# A nanobody against a PsbP C-terminal domain-containing protein

The starting design is a 125-residue nanobody for which no confident pose on the target is predicted. The target is a PsbP C-terminal domain-containing protein from Chitinophagaceae, possibly one domain of it.

Target sequence: MKSFLFPFLLLLCSFQDPGYSSYCNNRFSFCIEYPTGFNKQQKPDNDDGMIFLSADKKTEVRAFGSLATEPFNELSQELEMAIDNKNVTYKTVKKDWFIISGTDKNGNIFYRKTVKKKINYMGTGETEVFQTLMITYPTSQKDVYSSFCSTIAKSL

Starting nanobody: QVQLQESGGGLVQPGGSLRLSCAASGFTVSDYNMGWFRQAPGKEREFVAASTWSGRYTNYADSVKGRFTISTDNAKNTVYLQMNSLNSGDTAVYYCAARLEFFRLDFGEDSVDYWGQGTQVTVSS

Predicted complex (target, then binder):
């Protein structure tokens, strides 16, 4: 009785979520967490972000910053661009950030958070920027990756 | 590894047309915004045209507006530049450019994440 139930319960309680690794971007002053085991891709020439791919190359974490400069300095304009060419099924919009999720044109699930923030941009003084984190994964892997969405939202 | 490969450059007479292509490879599951820059000998590299991934929003340098058309084929990860009514001022190396994310009417050189190798366009006169 005890030995059979205890091994079974301990095995269930011993299951852990995959670990997370960190990435920090010095240009746009943000850090994010992404699933351990994702492979860091080629650094962009101007160091505004990074792409991380799963081992099977079917899931992507993308993180990047951009300047919030006129005429495209409003969060609503950023949101309009972010929903372009997508089937958005979840949307939360706040004063300084939004989260959207749904499916893209390739049938993948996406989950995106964008934050508008003031930073000391490269030591040049207070500057408004956008900071974006997005995970994109196949619908067939929903059970693996859907649990990471809250971590994405909290890490940015 | 992200790579952008331009093609379609060459020698053309004034008033002629060329179509440039930029094939993207090594990209991930997410979209990029795409554009074109050019650099004439002894000059700074300048913006020519940009398009969002969907093709819904485009922007052109004043010097090419009405003559050049940018378009995208998202299924092939390819951007095109149709260049009509070419003149000697269009002689340059044309660079494909990609940006991880952003809609901007002024696609500045400092906002480009990935550059192609360039393709030469020469308008003889």
């Amino acid at each position: 009785m005890k030995s059979f139930l205890f091994p079974f319960l301990l095995l269930l309680c011993s299951f852990q979520d995959p670990g997370y690794s960190s990435y920090c971007n010095n240009r746009f002053s943000f850090c994010i967490e992404y699933p351990t085991g994702f492979n860091k891709q080629q650094k962009p020439d101007n160091d505004d972000g990074m792409i991380f791919l799963s081992a099977d190359k079917k899931t992507e974490v993308r993180a990047f910053g951009s300047l919030a400069t006129e005429p495209f300095n409003e969060l609503s304009q950023e949101l309009e661009m972010a929903i372009d060419n997508k089937n958005v099924t979840y949307k939360t919009v706040k004063k300084d950030w939004f989260i959207i999720s749904g499916t893209d044109k390739n049938g993948n699930i996406f989950y995106r958070k964008t934050v508008k923030k003031k930073i000391n941009y490269m030591g040049t003084g207070e500057t408004e920027v956008f900071q974006t984190l997005m995970i994109t994964y196949p619908t067939s892997q929903k059970d693996v990756y859907s649990s990471f969405c809250s971590t994405i939202a909290k890490s940015l | 590894q992200v790579q952008l490969q331009e093609s379609g450059g060459g020698l053309v007479q004034p008033g002629g047309s060329l179509r440039l292509s930029c094939a993207a490879s090594g990209f991930t599951v997410s979209d990029y915004n795409m554009g074109w820059f050019r650099q004439a000998p002894g000059k700074e590299r300048e913006f020519v045209a940009a398009s969002t991934w969907s093709g819904r929003y485009t922007n052109y340098a004043d010097s090419v507006k009405g003559r050049f058309t940018i378009s995208t084929d998202n299924a092939k990860n390819t951007v095109y530049l149709q260049m009509n009514s070419l003149n000697s001022g269009d002689t340059a190396v044309y660079y494909c450019a990609a940006r991880l994310e952003f809609f901007r009417l002024d696609f500045g050189e400092d906002s480009v994440d990935y550059w192609g190798q360039g393709t030469q366009v020469t308008v003889s006169s």

All structures and binding changes here are computed, not measured. Numbering is sequential along each chain rather than by antibody convention. Each design is compared with its parent, the best design so far.

## W53G+L100G+D113A

W53G+L100G+D113A on the target: probable impairment. The substitutions trim one side chain in CDR2 and two in CDR3. Neither version docks convincingly, so contacts cannot explain the difference, and the starting design remains the parent.

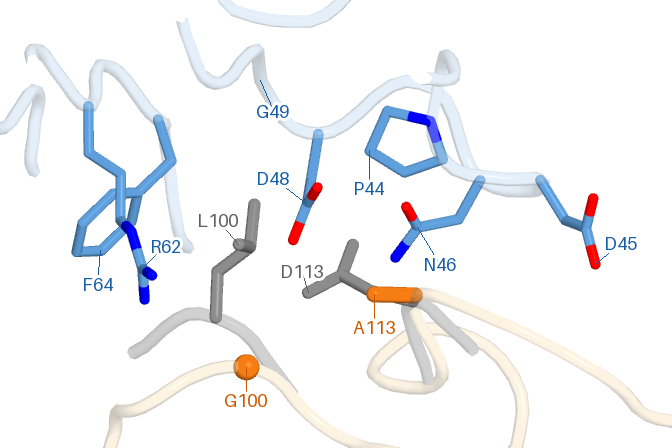
L100G and D113A near target Asp45, Asp48, Arg62 and Phe64, with old side chains gray, new ones orange and target residues blue. The close-ups each come from a single predicted structure, whose polar contacts are dashed; a bond that most other predictions lack is treated as absent in the text.

## R104G+E109D+D113S

R104G+E109D+D113S appears to improve predicted binding greatly. A defined pose emerges, in which CDR3 Ser113 hydrogen-bonds backbone to backbone with target Asp45 and also bonds to target Asp48. The former aspartate would plausibly be repelled by this acidic loop, whereas serine offers a neutral hydroxyl. Gly104 only grazes target Phe72, and Asp109 has no lasting contact. Their separate effects are unknown, and all three are carried forward.

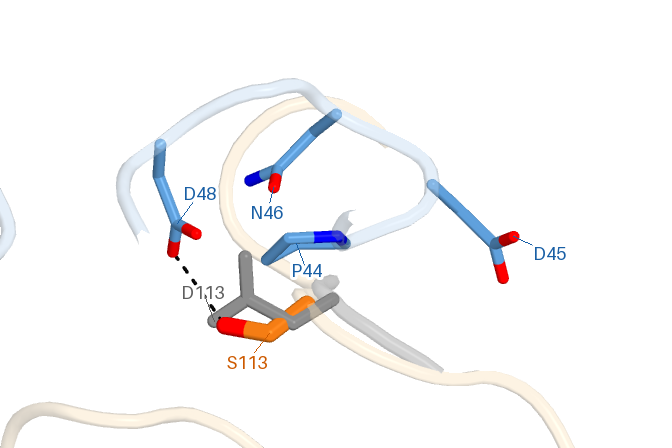
D113S beside target Pro44, Asp45, Asn46 and Asp48.

## S30Q

When S30Q is introduced into the parent, predicted binding improves. CDR1 Ser30 hydrogen-bonds to target Glu60 and, through backbone, to Arg62, while Gln30 merely brushes target Asn85. Binder Val2 and Val29 also lose contacts, but binder Phe27 settles against target Leu53, Lys58 and Thr59. Any benefit therefore seems indirect, perhaps through a reseating of CDR1. This design becomes the parent.

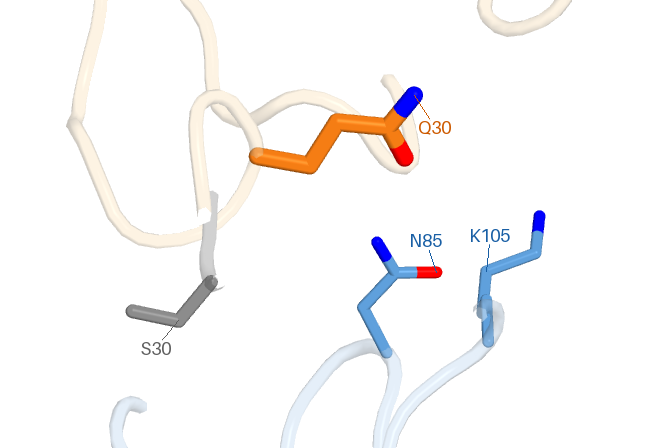
S30Q near target Asn85 and Lys105, with the old binder laid onto the new pose.

## S54T+R56K+G104K

Predicted outcome of S54T+R56K+G104K: a strongly destabilized complex. In CDR2, Thr54 loses the hydrogen bond that serine makes to target Asp84, although Lys56 preserves arginine's salt bridge to that residue. CDR3 Lys104 gains a salt bridge to target Glu78 and bonds to the backbone of target Leu67 and Phe72. The pose shifts and binder Phe27 loses its packing. The CDR2 changes may outweigh the new ion pair, and the parent stays.

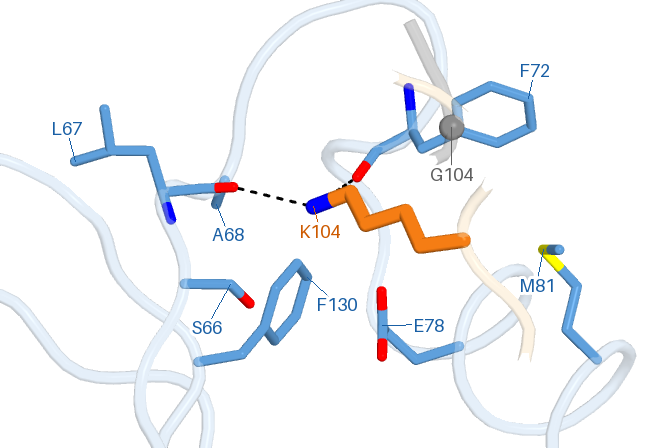
G104K near target Leu67, Phe72 and Glu78, with the old binder laid onto the new pose.

## Y57F+L100R+D109V

Y57F+L100R+D109V on the target: probable severe impairment, with no reliable pose left. In the parent, CDR2 Tyr57 hydrogen-bonds to target Glu80, and CDR3 Leu100 rests on target Ile51, Arg62 and Phe64. Phenylalanine removes the bonding hydroxyl, while arginine would bring positive charge to a largely nonpolar patch beside another arginine. Either could contribute, and Asp109 has no steady contact to lose. None is kept.

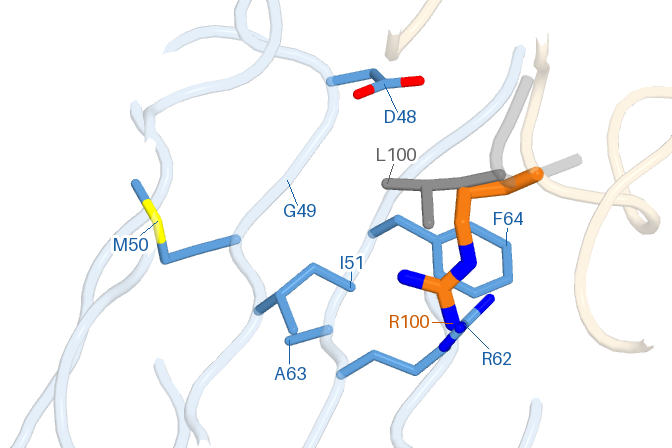
L100R near target Ile51, Arg62 and Phe64, with the variant laid onto the parent's pose.

## T28S+R56K+S111T

T28S+R56K+S111T appears to impair predicted binding sharply. CDR1 Thr28 hydrogen-bonds to target Glu60 and Arg62 and packs against Glu60 and Thr136. Serine, a methyl group smaller, keeps only glancing contact. Lys56 still lies against target Asp84, but without the salt bridge, and position 111 skims target Asn46 as before. Both designs containing R56K fare badly, which suggests, without isolating it, a preference for arginine. The parent is unchanged.

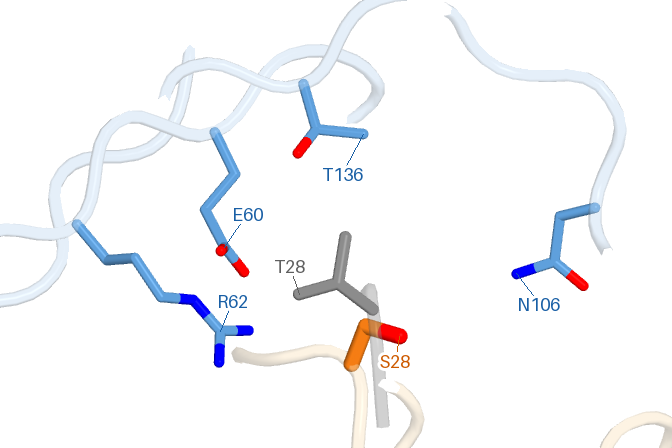
T28S beside target Glu60, Arg62 and Thr136.

## Y32Q+E101F+F102I

With Y32Q+E101F+F102I in the parent, predicted binding declines steeply. CDR1 Gln32 trades tyrosine's packing on target Arg62 for a hydrogen bond. In CDR3, Phe101 still packs on target Phe64 and Ser66 but forfeits glutamate's salt bridge to target Arg112. Ile102 loses the ring's contacts with target Phe72 and Met81. Relieving the like-charge approach of binder Glu101 to target Glu78 apparently does not compensate, and the design is set aside.

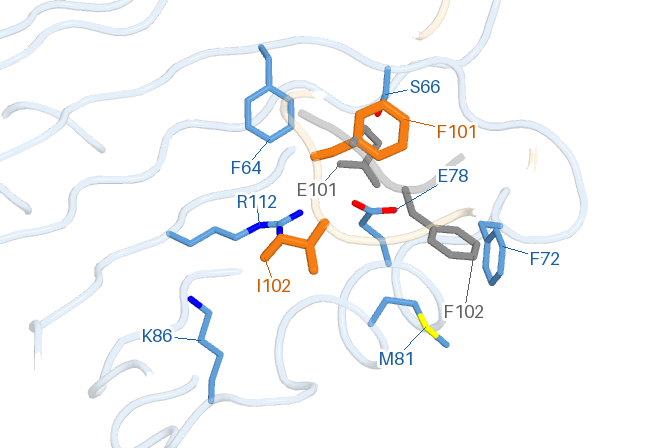
E101F and F102I near target Phe64, Phe72, Met81 and Arg112.

## T28K+Y57H+R99Y

Computed outcome of T28K+Y57H+R99Y: a much less stable complex. Lys28 holds none of threonine's contacts. His57 still reaches target Met81 but loses tyrosine's hydrogen bond to target Glu80 and packing on Asp84, possibly because it is shorter. CDR3 Tyr99 gives up only arginine's faint contacts. The likelier costs are in CDR1 and CDR2, and the parent stands.

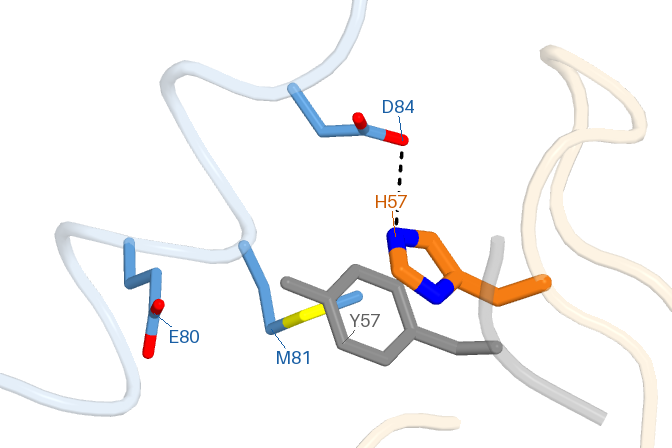
Y57H beside target Glu80, Met81 and Asp84.

## N33T+G104K+F107L

N33T+G104K+F107L on the target: probable improvement. CDR3 Lys104 reaches where glycine cannot, forming a salt bridge with target Glu78 and a hydrogen bond with target Ser66. Positions 33 in CDR1 and 107 in CDR3 make no steady target contact before or after. The pose shifts, releasing binder Phe27 and bringing binder Gln1, Val29 and Leu100 against target Gln42, Thr136 and Gly49, respectively.

Lysine is the most visible explanation, although its earlier appearance in a poor design shows that its companions matter. All three substitutions enter the parent.

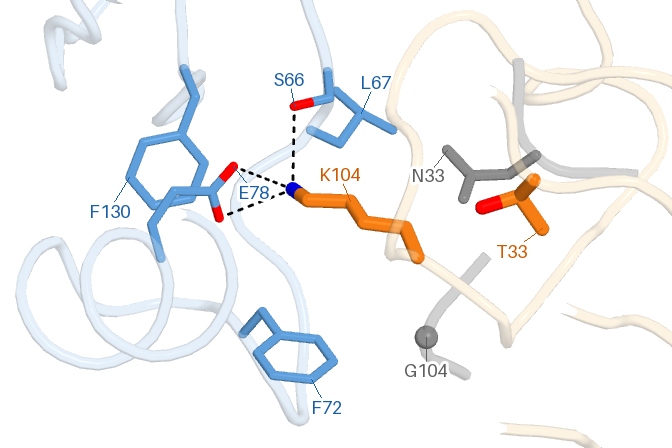
G104K and N33T, with target Ser66, Phe72 and Glu78 drawn and the old binder laid onto the new pose.

## D31W+L100Y+D106W

D31W+L100Y+D106W appears to weaken predicted binding drastically, leaving no dependable pose. In the parent, CDR1 Asp31 forms a salt bridge with target Lys86, which tryptophan cannot do. Leu100 fits against target Gly49, Ile51, Arg62 and Phe64, where tyrosine may be too bulky. CDR3 Asp106 has no persistent contact. The individual costs cannot be separated, and none is retained.

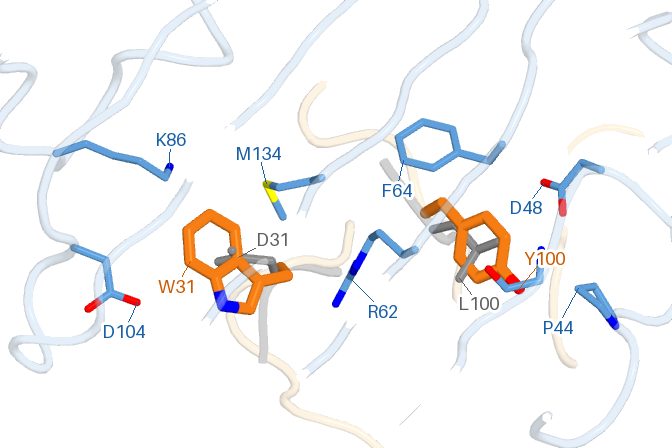
L100Y and D31W near target Arg62, Phe64, Lys86 and Met134.

## E101L+F102W+D106E

When E101L+F102W+D106E enters the parent, predicted binding falls markedly. Leu101 keeps contact with target Phe64, but the salt bridge to target Arg112 is again lost. Trp102 lies on target Met81 and Asp84 instead of phenylalanine's site among Ala82, Lys86 and Met134, suggesting that the larger ring fits poorly. Neighboring binder Phe103 also loses packing, while Glu106 makes no steady contact. The parent is kept.

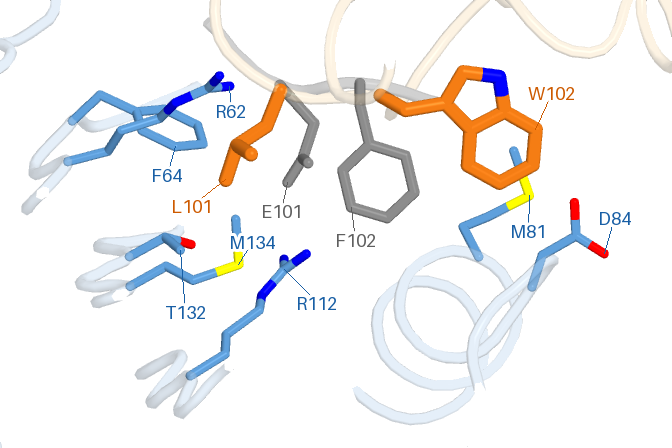
E101L and F102W near target Phe64, Met81, Asp84, Arg112 and Met134.

## F103I+D106E+S113G

Modelled outcome of F103I+D106E+S113G: a destabilized complex. CDR3 Phe103 packs against target Glu78, Met81, Ala82 and Arg112, and isoleucine maintains none of this, so hydrophobicity alone seems insufficient. Gly113 preserves the backbone bond to target Asp45 but has no hydroxyl for Asp48. Position 106 remains uninvolved, the pose shifts, and the design is dropped.

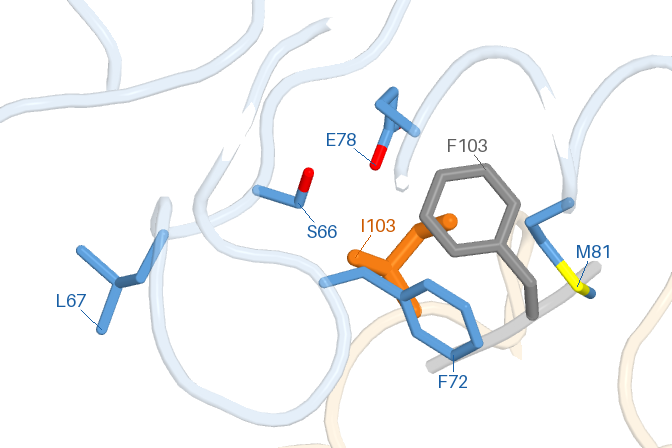
F103I near target Phe72, Glu78 and Met81, with the old binder laid onto the new pose.

## T28K+F102H+S113R

T28K+F102H+S113R on the target: probable heavy impairment. Lys28 exchanges threonine's packing on target Leu53 for a salt bridge to target Glu60, but approaches the like charge of Arg62. Arg113 keeps its backbone bond and pairs with target Asp48. The more polar His102, however, abandons phenylalanine's site and only brushes target Asp84. In the shifted pose, new ion pairs apparently fail to replace the lost packing. The parent remains.

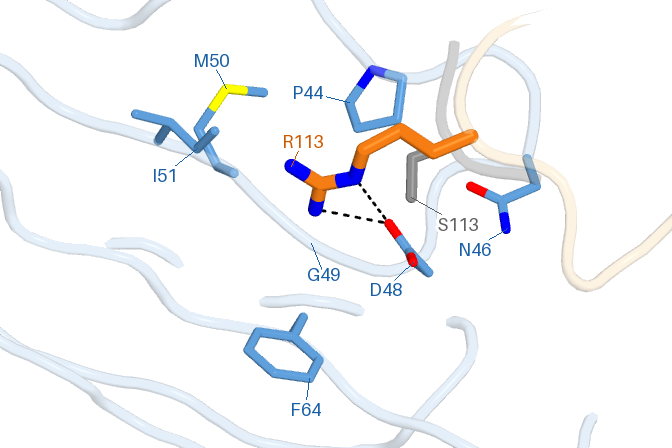
S113R beside target Pro44, Asn46 and Asp48.

## Y114F

Y114F appears to impair predicted binding. CDR3 Tyr114 packs on target Gln42 and Pro44 and hydrogen-bonds to the Gln42 backbone. Phenylalanine retains only the Pro44 contact. Because the hydroxyl is the sole difference, its anchoring bond probably accounts for the loss. Tyrosine stays.

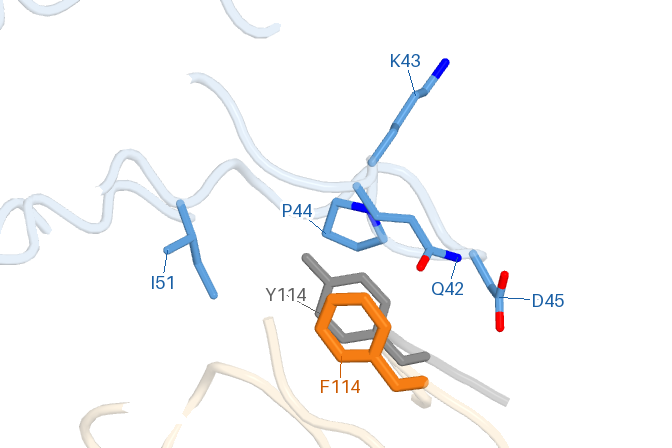
Y114F beside target Gln42 and Pro44.

## R99H+F103Y+S113G

Adding R99H+F103Y+S113G to the parent lowers predicted binding substantially. His99 loses a slight touch with target Ser66. Tyr103 keeps only target Met81 among phenylalanine's partners, perhaps because its hydroxyl is hard to accommodate. Gly113 again lacks the bond to target Asp48, and the pose shifts much as in the earlier S113G design, so position 103 cannot take all the blame. These substitutions are not adopted.

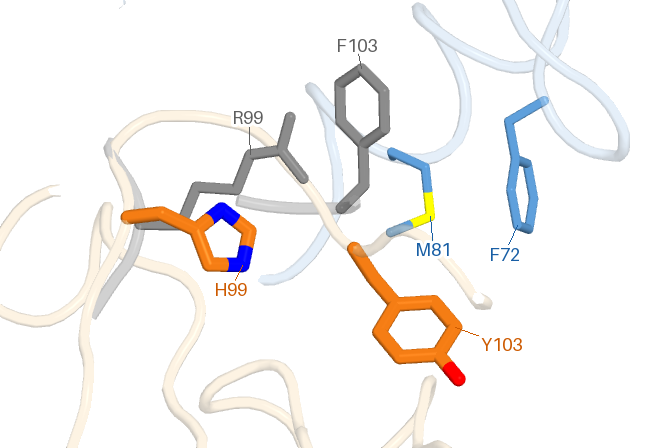
F103Y and R99H, with target Phe72 and Met81 drawn and the old binder laid onto the new pose.

## What the target wants from a binder

The best design carries S30Q+N33T+R104K+F107L+E109D+D113S relative to the start. It has a confidently modelled interface and far better predicted binding.

Final nanobody: QVQLQESGGGLVQPGGSLRLSCAASGFTVQDYTMGWFRQAPGKEREFVAASTWSGRYTNYADSVKGRFTISTDNAKNTVYLQMNSLNSGDTAVYYCAARLEFFKLDLGDDSVSYWGQGTQVTVSS

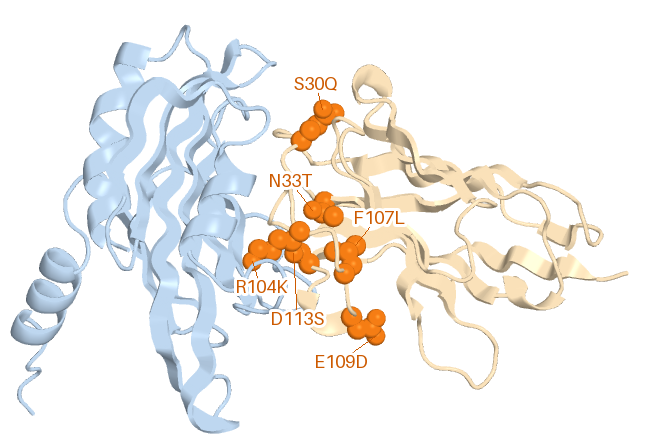
The whole final complex, with the target pale blue, the binder pale orange and side chains that differ from the start as orange spheres.

The predictions favor a closely fitted CDR3 core. Binder Leu100 suits the target strands at Ile51, Arg62 and Phe64, while phenylalanines at 102 and 103 cover the helix at Met81 and Ala82 and nearby Met134 and Arg112.

Around this core, they favor complementary charges: binder Asp31, Arg56, Glu101 and Lys104 pair with target Lys86, Asp84, Arg112 and Glu78, respectively. The target loop from Gln42 to Asp48 suits backbone hydrogen bonding, supported by the hydroxyls of binder Ser113 and Tyr114. Gln30 is preferred to serine, apparently indirectly, and Thr28 and Tyr57 seem worth keeping.

The predictions argue against resizing or adding polarity to the hydrophobic core, making position 101 nonpolar, placing an acid at 113, or removing the Tyr114 hydroxyl. Only the preferences at 30 and 114 rest on single substitutions, and the others are inferred from combinations.